# Editing an antibody against a Saccharothrix carrier domain-containing protein

Target, a carrier domain-containing protein from Saccharothrix: MGTTPSPAELAGLISRCTGVAVTDRQLADPTTTFSDLGIDSLGLMGVLAELKRSHGVHRDVEMNTEHTPRELLAVLGQEVAR

Starting antibody Fv, numbered sequentially along each chain: VH: EVQLVESGGGLVQPGGSLRLSCAASGYTIETYFNNWVRQAPGKGLEWVGMIQDDYGILRYNQKFKDRFTISVDKSKNTLYLQMNSLRAEDTAVYYCARSMADYNPFIFAYWGQGTLVTVSS VL: DIQMTQSPSSLSASVGDRVTITCRASKTVYSELAWYQQKPGKAPKLLIYSASTLQSGVPSRFSGSGSGTDFTLTISSLQPEDFATYYCQQYYSNSPTFGQGTKVEIK

Modelled complex:
Amino acid sequence: MGTTPSPAELAGLISRCTGVAVTDRQLADPTTTFSDLGIDSLGLMGVLAELKRSHGVHRDVEMNTEHTPRELLAVLGQEVAR
Amino acid sequence: EVQLVESGGGLVQPGGSLRLSCAASGYTIETYFNNWVRQAPGKGLEWVGMIQDDYGILRYNQKFKDRFTISVDKSKNTLYLQMNSLRAEDTAVYYCARSMADYNPFIFAYWGQGTLVTVSS
Amino acid sequence: DIQMTQSPSSLSASVGDRVTITCRASKTVYSELAWYQQKPGKAPKLLIYSASTLQSGVPSRFSGSGSGTDFTLTISSLQPEDFATYYCQQYYSNSPTFGQGTKVEIK
């Protein structure tokens, strides 16, 4: 079973995967994009791959740097339709 | 199964207001991305806006200049579109749509049947 | 906003024909493109997402291809039930936009 990371866990994961220092406070703003944080497409791909490994996310999430980390949290927190 | 049913459409005069409802079943409306999409008679599709209520995410097509407001009432499992200062060009069938789970906010996998709004003198 | 331009605006074809509809984006949308079918008086139905991934329950005669700015929906052998208007839609940006539609009529 996959689990939804907390904002603090996601911030830490982003920081480790991309080298961009990100805090959970920066993720609270639903309008701040990955691009606004200085995360490029390759960095985001690494974040998504690590979420698959570390949090049991078994679904293919289709996000890009124009999306926000808060949107990513929301996608991960959705109930799976039967 | 996922089902969406729009209601509240009808005839309204220019400058008037109307609230559309979208009753959802088969899923918890506040946990998913829900969208409004409209279609003027004989015309194509136009995205109006989106809400993900649990995470406080709201996005609107800027074309509407803050005339439209999207909200959720989770006790009724219902999505709303409040439309103010209506114009003739707002005449359309309004659809609610739920995004594909676990993919992207804007892949519209489930649709209601639509409700017609006519803005006319 | 990213503009999506479809062509042709309409076409007529016979049952069994191969039909091709194109969609061009004003900026790259990579592969974040969906195709919808809409029959008269009905809501749109998702056919394809991620440019080429067929939605569950959609007949295999439908296929999608392309990336970047140029995309194609193909119906390999047109059936009478395929009379409809088809729309492409980008979901790369945070303001999704649709093409103007292509009406397919069966002769």

All structures and binding effects here are computed, not observed.

## 1. Heavy Tyr103Asn

Logged heavy Tyr103Asn. Predicted affinity for the target: worsened. In CDR-H3, Tyr103 rests against target Asp60 and Glu62 and forms a backbone-to-backbone hydrogen bond with Glu62. The variant has no reliable pose. Asparagine could still make that bond, so its shorter reach is a likelier problem.

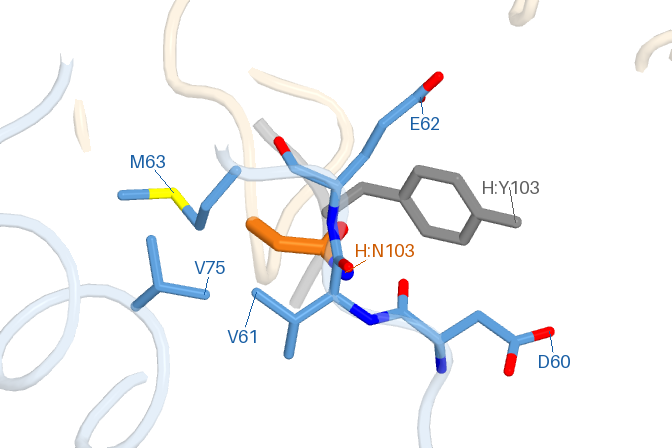
Heavy Tyr103Asn on the earlier pose near target Asp60 and Glu62, with the old side chain gray, the new one orange and target residues blue. Each close-up shows one of several predicted models, with close polar atoms joined by dashes; the text follows the consensus of the predictions, so the two can differ.

## 2. Light Tyr91Phe and Tyr92Asn

Checked light Tyr91Phe with Tyr92Asn in silico; looks like a binder downgrade. In CDR-L3, Tyr91 touches and hydrogen-bonds to target Glu62, while Tyr92 lies against Asn64 and Glu66, its backbone bonding to Asn64. The edits remove a hydroxyl and a ring, respectively. Either loss could matter, and the variant's placement is too uncertain to tell.

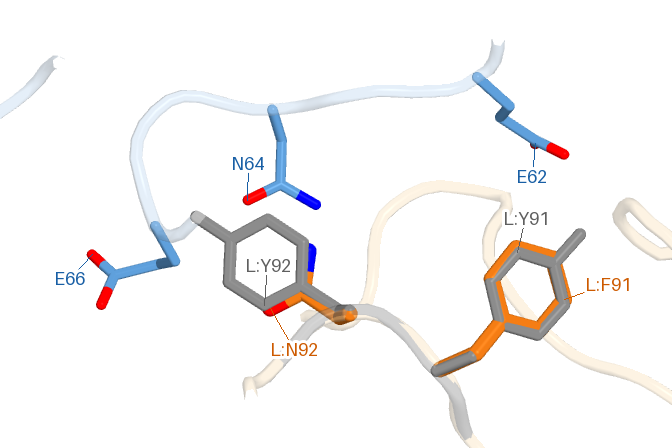
Light Tyr91Phe and Tyr92Asn on the earlier pose, with target Glu62, Asn64 and Glu66.

## 3. Heavy Tyr55Arg

In the heavy Tyr55Arg variant, the binder's predicted hold on the target is weaker. This CDR-H2 tyrosine covers Arg70, Leu73 and Ala74 on a target helix and hydrogen-bonds to Arg70 and the Leu73 backbone. No dependable pose emerges with arginine, which plausibly suits the nonpolar patch poorly and brings positive charge near target Arg70.

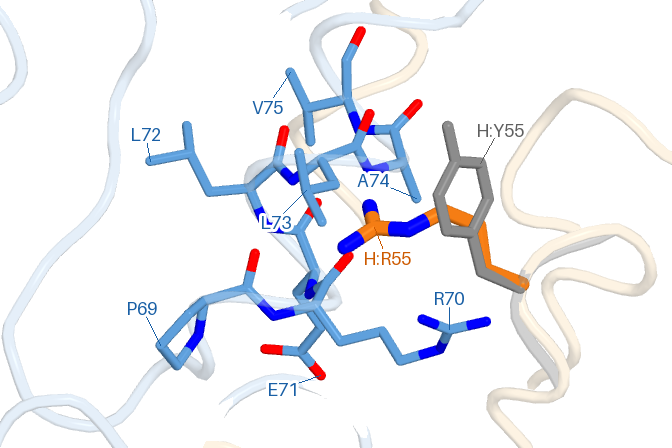
Heavy Tyr55Arg on the earlier pose, beside target Arg70, Leu73 and Ala74.

## 4. Heavy Tyr32Leu and light Tyr91Arg

Seemingly, the variant with heavy Tyr32Leu and light Tyr91Arg has lower computed affinity than the incumbent. Heavy Tyr32, in CDR-H1, contacts target Gln78 and Glu79 and bonds to the Glu79 backbone. Light Arg91 could in principle pair with target Glu62, but the complex is unresolved. Two aromatic contacts change together, so neither can take the blame alone.

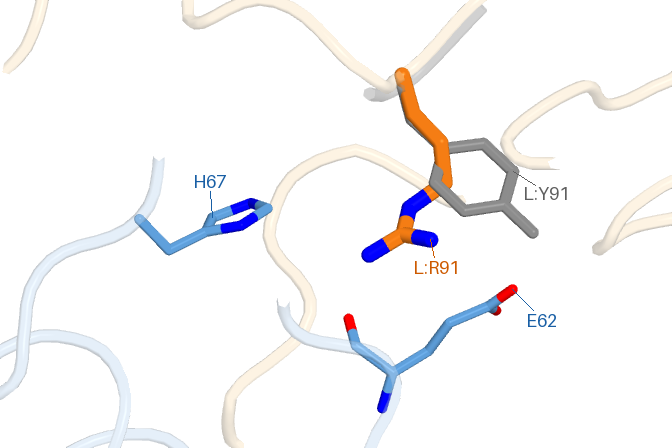
Light Tyr91Arg on the earlier pose, with target Glu62 and His67.

## 5. Light Tyr91Ala and Tyr92Leu

Here's the takeaway for light Tyr91Ala with Tyr92Leu: predicted binding holds roughly steady. The pose, however, changes. Ala91 makes no consistent target contact, and Leu92 meets target Glu71 instead of Asn64 and Glu66. The tyrosines may therefore support one particular arrangement without being essential to every arrangement. The starting design remains the incumbent.

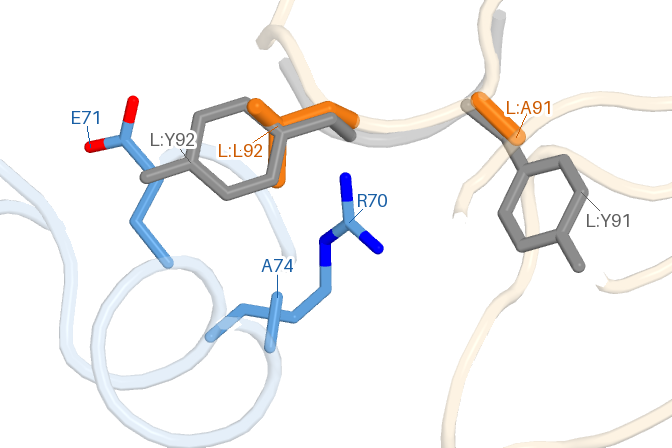
Light Tyr91Ala and Tyr92Leu, with the old binder laid onto the new pose near target Arg70, Glu71 and Ala74.

## 6. Heavy Ile107Pro

Judged against the incumbent, heavy Ile107Pro confers diminished predicted binding. Ile107 only grazes target Glu62, so lost contact hardly explains the result or the uncertain pose. Proline restricts the backbone and removes its amide hydrogen, which may distort CDR-H3.

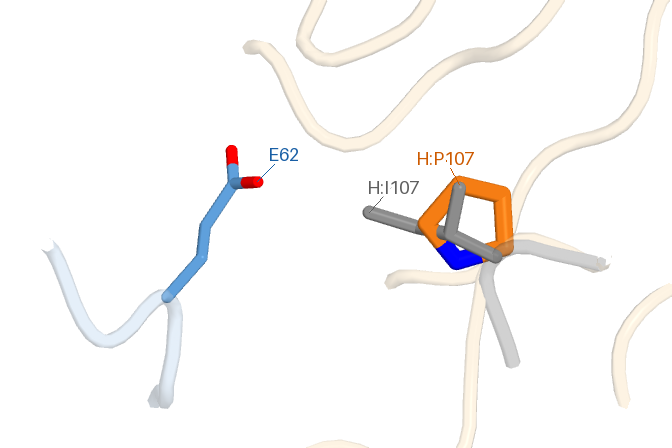
Heavy Ile107Pro on the earlier pose, with target Glu62.

## 7. Heavy Asn104Asp

Logged heavy Asn104Asp. Predicted affinity for the target: worsened. Asn104 in CDR-H3 hydrogen-bonds to the backbone of target Glu62, and the variant cannot be placed reliably. Aspartate is nearly the same size, but lacks a side-chain hydrogen-bond donor and puts negative charge beside an acidic loop. Either difference could be costly.

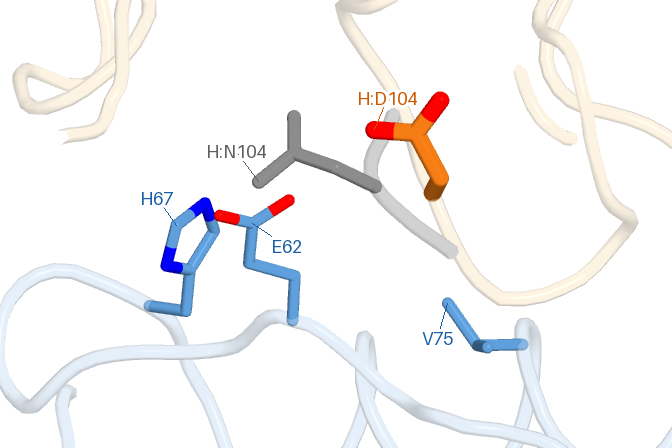
Heavy Asn104Asp on the earlier pose, with target Glu62, His67 and Val75.

## 8. Heavy Phe33Leu and light Tyr92Phe

Checked heavy Phe33Leu with light Tyr92Phe in silico; looks like a downgrade. Heavy Phe33, in CDR-H1, spans target Glu71, Ala74, Val75 and Gln78, a surface leucine may cover less fully. Light Phe92 keeps the ring that faced target Asn64 and Glu66 but loses the hydroxyl. No clear pose results, and the two effects remain entangled.

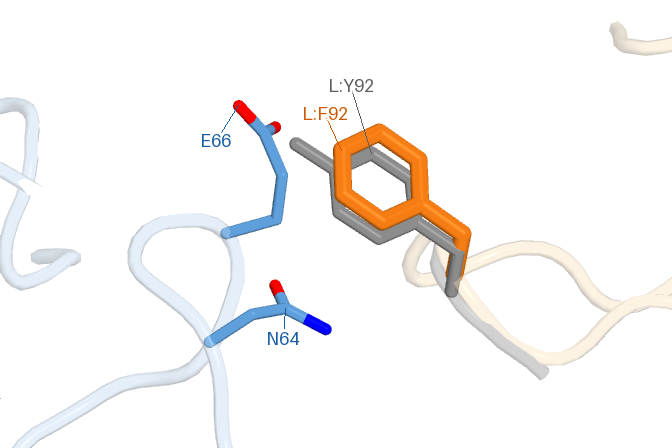
Light Tyr92Phe on the earlier pose, with target Asn64 and Glu66.

## 9. Heavy Thr28Arg

In the heavy Thr28Arg variant, the modelled hold on the target is weaker. Thr28 sits in CDR-H1 at the interface's edge, just brushing target Glu79. Arginine might seem a natural partner for that acid, yet no trustworthy pose appears. The contacts do not explain the decline.

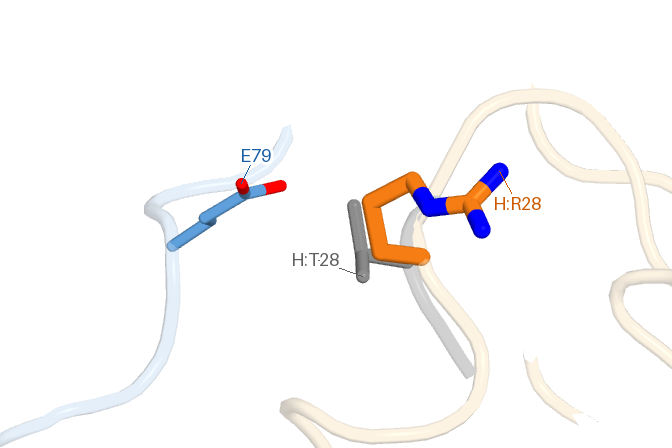
Heavy Thr28Arg on the earlier pose, with target Glu79.

## 10. Heavy Phe33Gly

Seemingly, the heavy Phe33Gly variant's predicted affinity is lower than the incumbent's, and its pose is indeterminate. Glycine removes the whole side chain lying across target Ala74, Val75 and their neighbours. Because this edit stands alone, it gives more direct evidence that the ring matters, probably by covering that nonpolar helix surface.

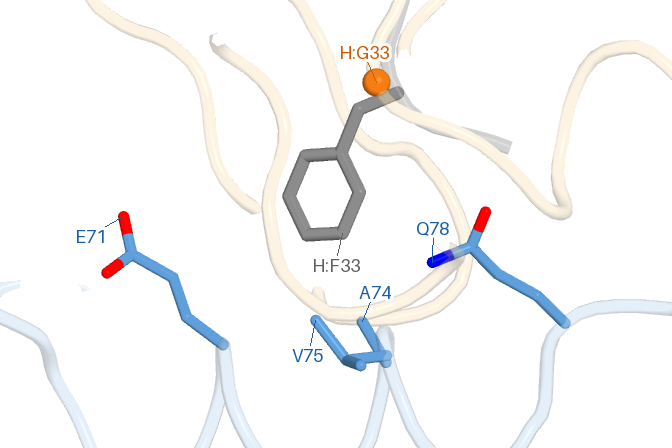
Heavy Phe33Gly on the earlier pose, with target Glu71, Ala74, Val75 and Gln78.

## 11. Heavy Tyr32Phe

Here's the takeaway for heavy Tyr32Phe: computed binding stays about level. Phe32 still leans on target Gln78, but the contact and hydrogen bond with Glu79 disappear. Heavy Tyr103 also stops packing against target Glu62. The hydroxyl at heavy position 32 appears dispensable, though removing it gains nothing, and the incumbent stays.

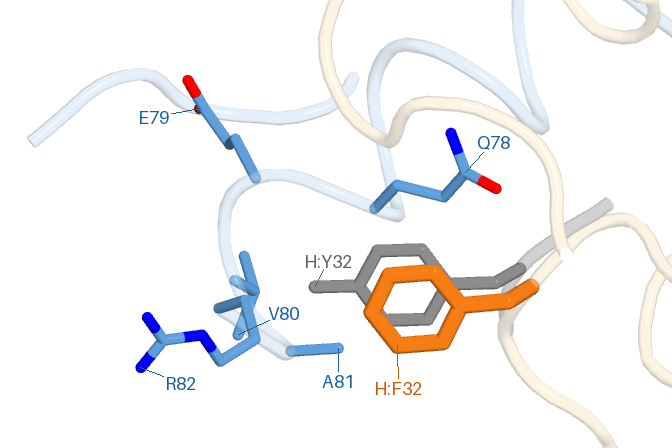
Heavy Tyr32Phe, with target Gln78, Glu79 and Val80.

## 12. Heavy Tyr32Glu, Gly56Arg and Tyr103Glu

Judged against the incumbent, heavy Tyr32Glu, Gly56Arg and Tyr103Glu together confer diminished predicted binding. The glutamates replace rings beside target acids: Glu79 for position 32, Asp60 and Glu62 for position 103. Arginine adds bulk where CDR-H2 skims target Pro30. Repulsion or crowding could be responsible, but there is no settled pose to check.

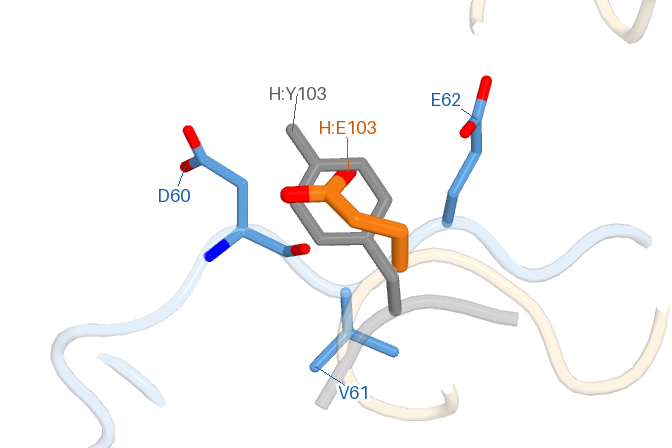
Heavy Tyr103Glu on the earlier pose, with target Asp60, Val61 and Glu62.

## 13. Heavy Asp102Gly

Logged heavy Asp102Gly. Predicted affinity for the target: greatly improved. Asp102 in CDR-H3 touches target Arg59 and forms a salt bridge with it. Glycine gives that up, and its backbone instead hydrogen-bonds to target Arg59 and Gln78.

Elsewhere, heavy Arg59 gains a bond to the target Glu66 backbone, and heavy Tyr103 now packs against target Arg59 rather than Glu62. Heavy Tyr32 loses its bond to target Glu79, and heavy Phe33 its contact with Glu71. A smaller, more flexible residue may let the loop seat better, while also removing negative charge near an acidic surface. This variant becomes the incumbent.

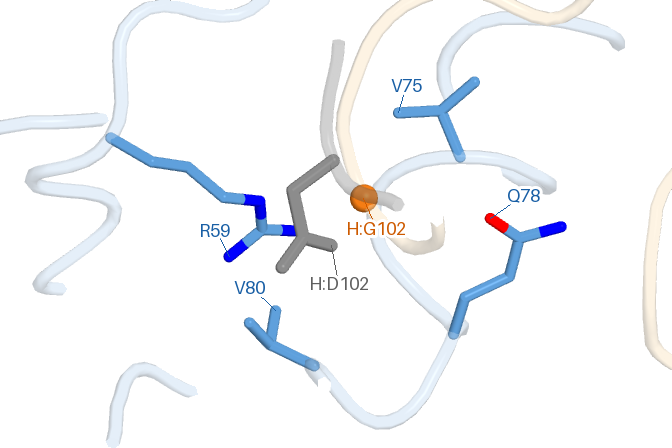
Heavy Asp102Gly, with target Arg59, Val75, Gln78 and Val80.

## 14. Heavy Pro105Leu, light Ser31Asn and light Asn94Thr

Checked heavy Pro105Leu with light Ser31Asn and Asn94Thr in silico; looks like an upgrade. In CDR-H3, the incumbent's Pro105 touches target Val75, whereas Leu105 reaches His67 and Glu71. In CDR-L3, Thr94 trades a hydrogen bond to the target Glu66 backbone for packing against Glu66 and His67. Light position 31 stays marginal to target Glu62.

Heavy Thr31 also gains a backbone hydrogen bond to target Gln78, and heavy Ala101 settles against the same residue. Closer packing around target His67 may explain the gain, although no edit is isolated. All three carry forward.

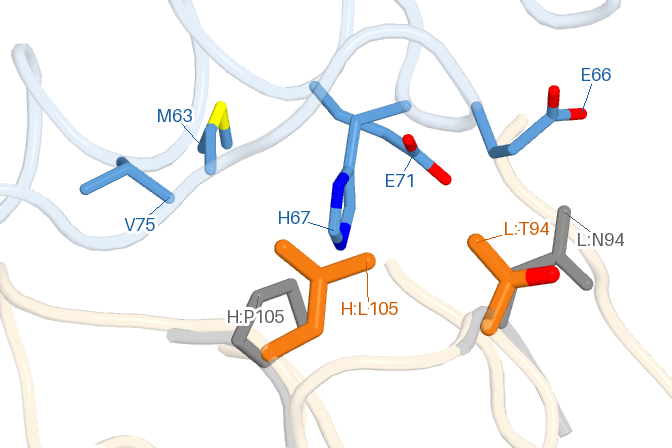
Heavy Pro105Leu and light Asn94Thr, with target Glu66, His67, Glu71 and Val75.

## 15. Heavy Ile57Arg and Asn104Asp

With heavy Ile57Arg and Asn104Asp, the binder's predicted hold is much weaker. Ile57 in CDR-H2 rests on target Glu71, and Asn104 still bonds to the target Glu62 backbone. The variant lacks a credible pose. Asn104Asp is already unfavorable alone in the starting design, so this result says little about arginine at position 57.

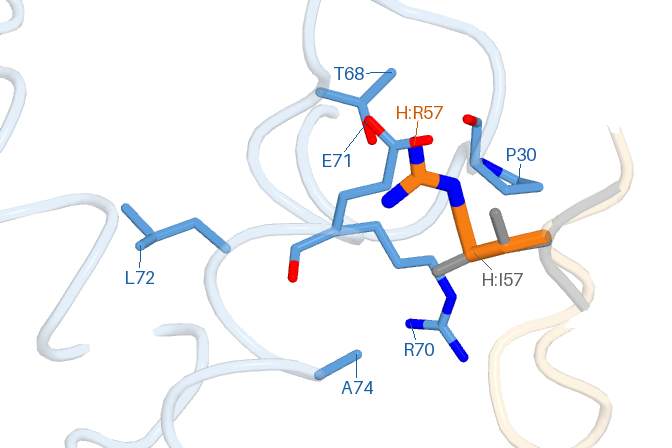
Heavy Ile57Arg on the earlier pose, near target Arg70, Glu71 and Ala74.

## 16. Heavy Phe33Tyr, Asp54Glu and Gly56Ile

Seemingly, the variant with heavy Phe33Tyr, Asp54Glu and Gly56Ile has far lower computed affinity than the incumbent. Tyrosine adds a hydroxyl to the ring lying on target Ala74, Val75 and Gln78. The other edits enlarge CDR-H2 residues that only skirt target Arg70 and Pro30, respectively. A buried hydroxyl or a strained loop is conceivable, but the uncertain structure cannot distinguish them.

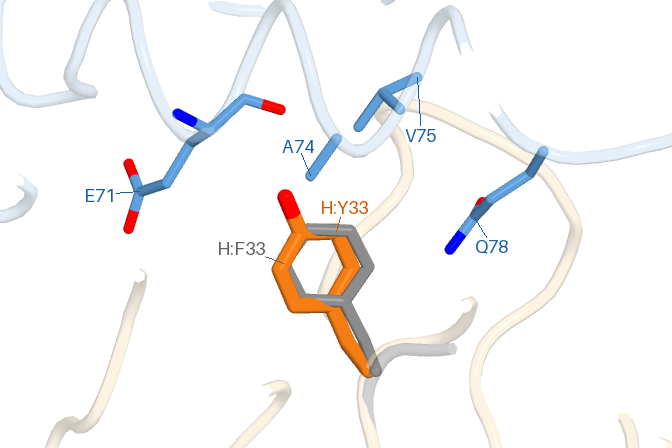
Heavy Phe33Tyr on the earlier pose, with target Glu71, Ala74, Val75 and Gln78.

## 17. Heavy Gln52Asn and Tyr103Lys

Here's the takeaway for heavy Gln52Asn with Tyr103Lys: predicted binding improves. In CDR-H2, Gln52 contacts target Ala74, while the shorter Asn52 only brushes Ala74 and Gln78. Lys103 preserves tyrosine's contact with target Arg59 and backbone bond with Glu62. It adds packing and a salt bridge with Glu62, plus a hydrogen bond to the Asp60 backbone.

Heavy Met100 now meets target Arg59, while heavy Gly102 loses its bond to that residue and the heavy Thr31 and Ala101 contacts with target Gln78 lapse. A long, positive side chain plausibly suits this acidic loop, consistent with the poorer asparagine and glutamate variants, though lysine is not tested alone. Both edits are kept.

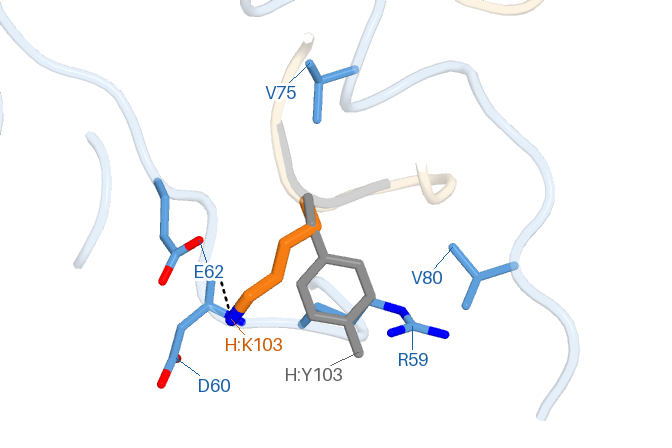
Heavy Tyr103Lys, with target Arg59, Asp60 and Glu62.

## The best design and what the target wants

The best design carries heavy Gln52Asn, Asp102Gly, Tyr103Lys and Pro105Leu with light Ser31Asn and Asn94Thr. It is predicted to bind far better than the start, with a confidently modelled interface.

Final sequence: VH: EVQLVESGGGLVQPGGSLRLSCAASGYTIETYFNNWVRQAPGKGLEWVGMINDDYGILRYNQKFKDRFTISVDKSKNTLYLQMNSLRAEDTAVYYCARSMAGKNLFIFAYWGQGTLVTVSS VL: DIQMTQSPSSLSASVGDRVTITCRASKTVYNELAWYQQKPGKAPKLLIYSASTLQSGVPSRFSGSGSGTDFTLTISSLQPEDFATYYCQQYYSTSPTFGQGTKVEIK

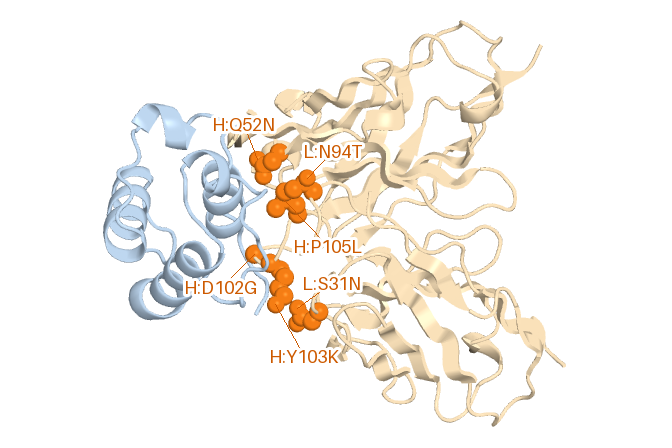
The final complex, with the target pale blue, the binder pale orange and side chains that differ from the start as orange spheres.

On the target's Arg70–Val75 helical stretch, the predictions favor aromatic cover from heavy Phe33 and Tyr55. Heavy Ile57 packs alongside, and heavy Arg59 forms a salt bridge with target Glu71. At target Gln78, either tyrosine or phenylalanine serves at heavy 32. Glycine at heavy 102, bonding to Gln78 through its backbone, is the clearest single gain, even at the price of a salt bridge.

Around target Glu62, the predictions favor hydrogen-bond donors and a well-placed positive charge: heavy Lys103 and Asn104, with light Ser50 and Tyr91. Light Tyr92 holds target Asn64 in this pose, while heavy Leu105 and light Thr94 supply aliphatic packing against His67. Support for Lys103, Leu105 and Thr94 comes only from combined edits.

The predictions argue against adding acids near target Asp60 and Glu62, stripping the rings from heavy 33 or 55, and placing proline at heavy 107. Both variants that enlarge heavy Gly56 also fare poorly, though other edits accompany them. Positive charge is no general remedy: every variant introducing arginine is predicted to bind worse, even when a target glutamate lies nearby.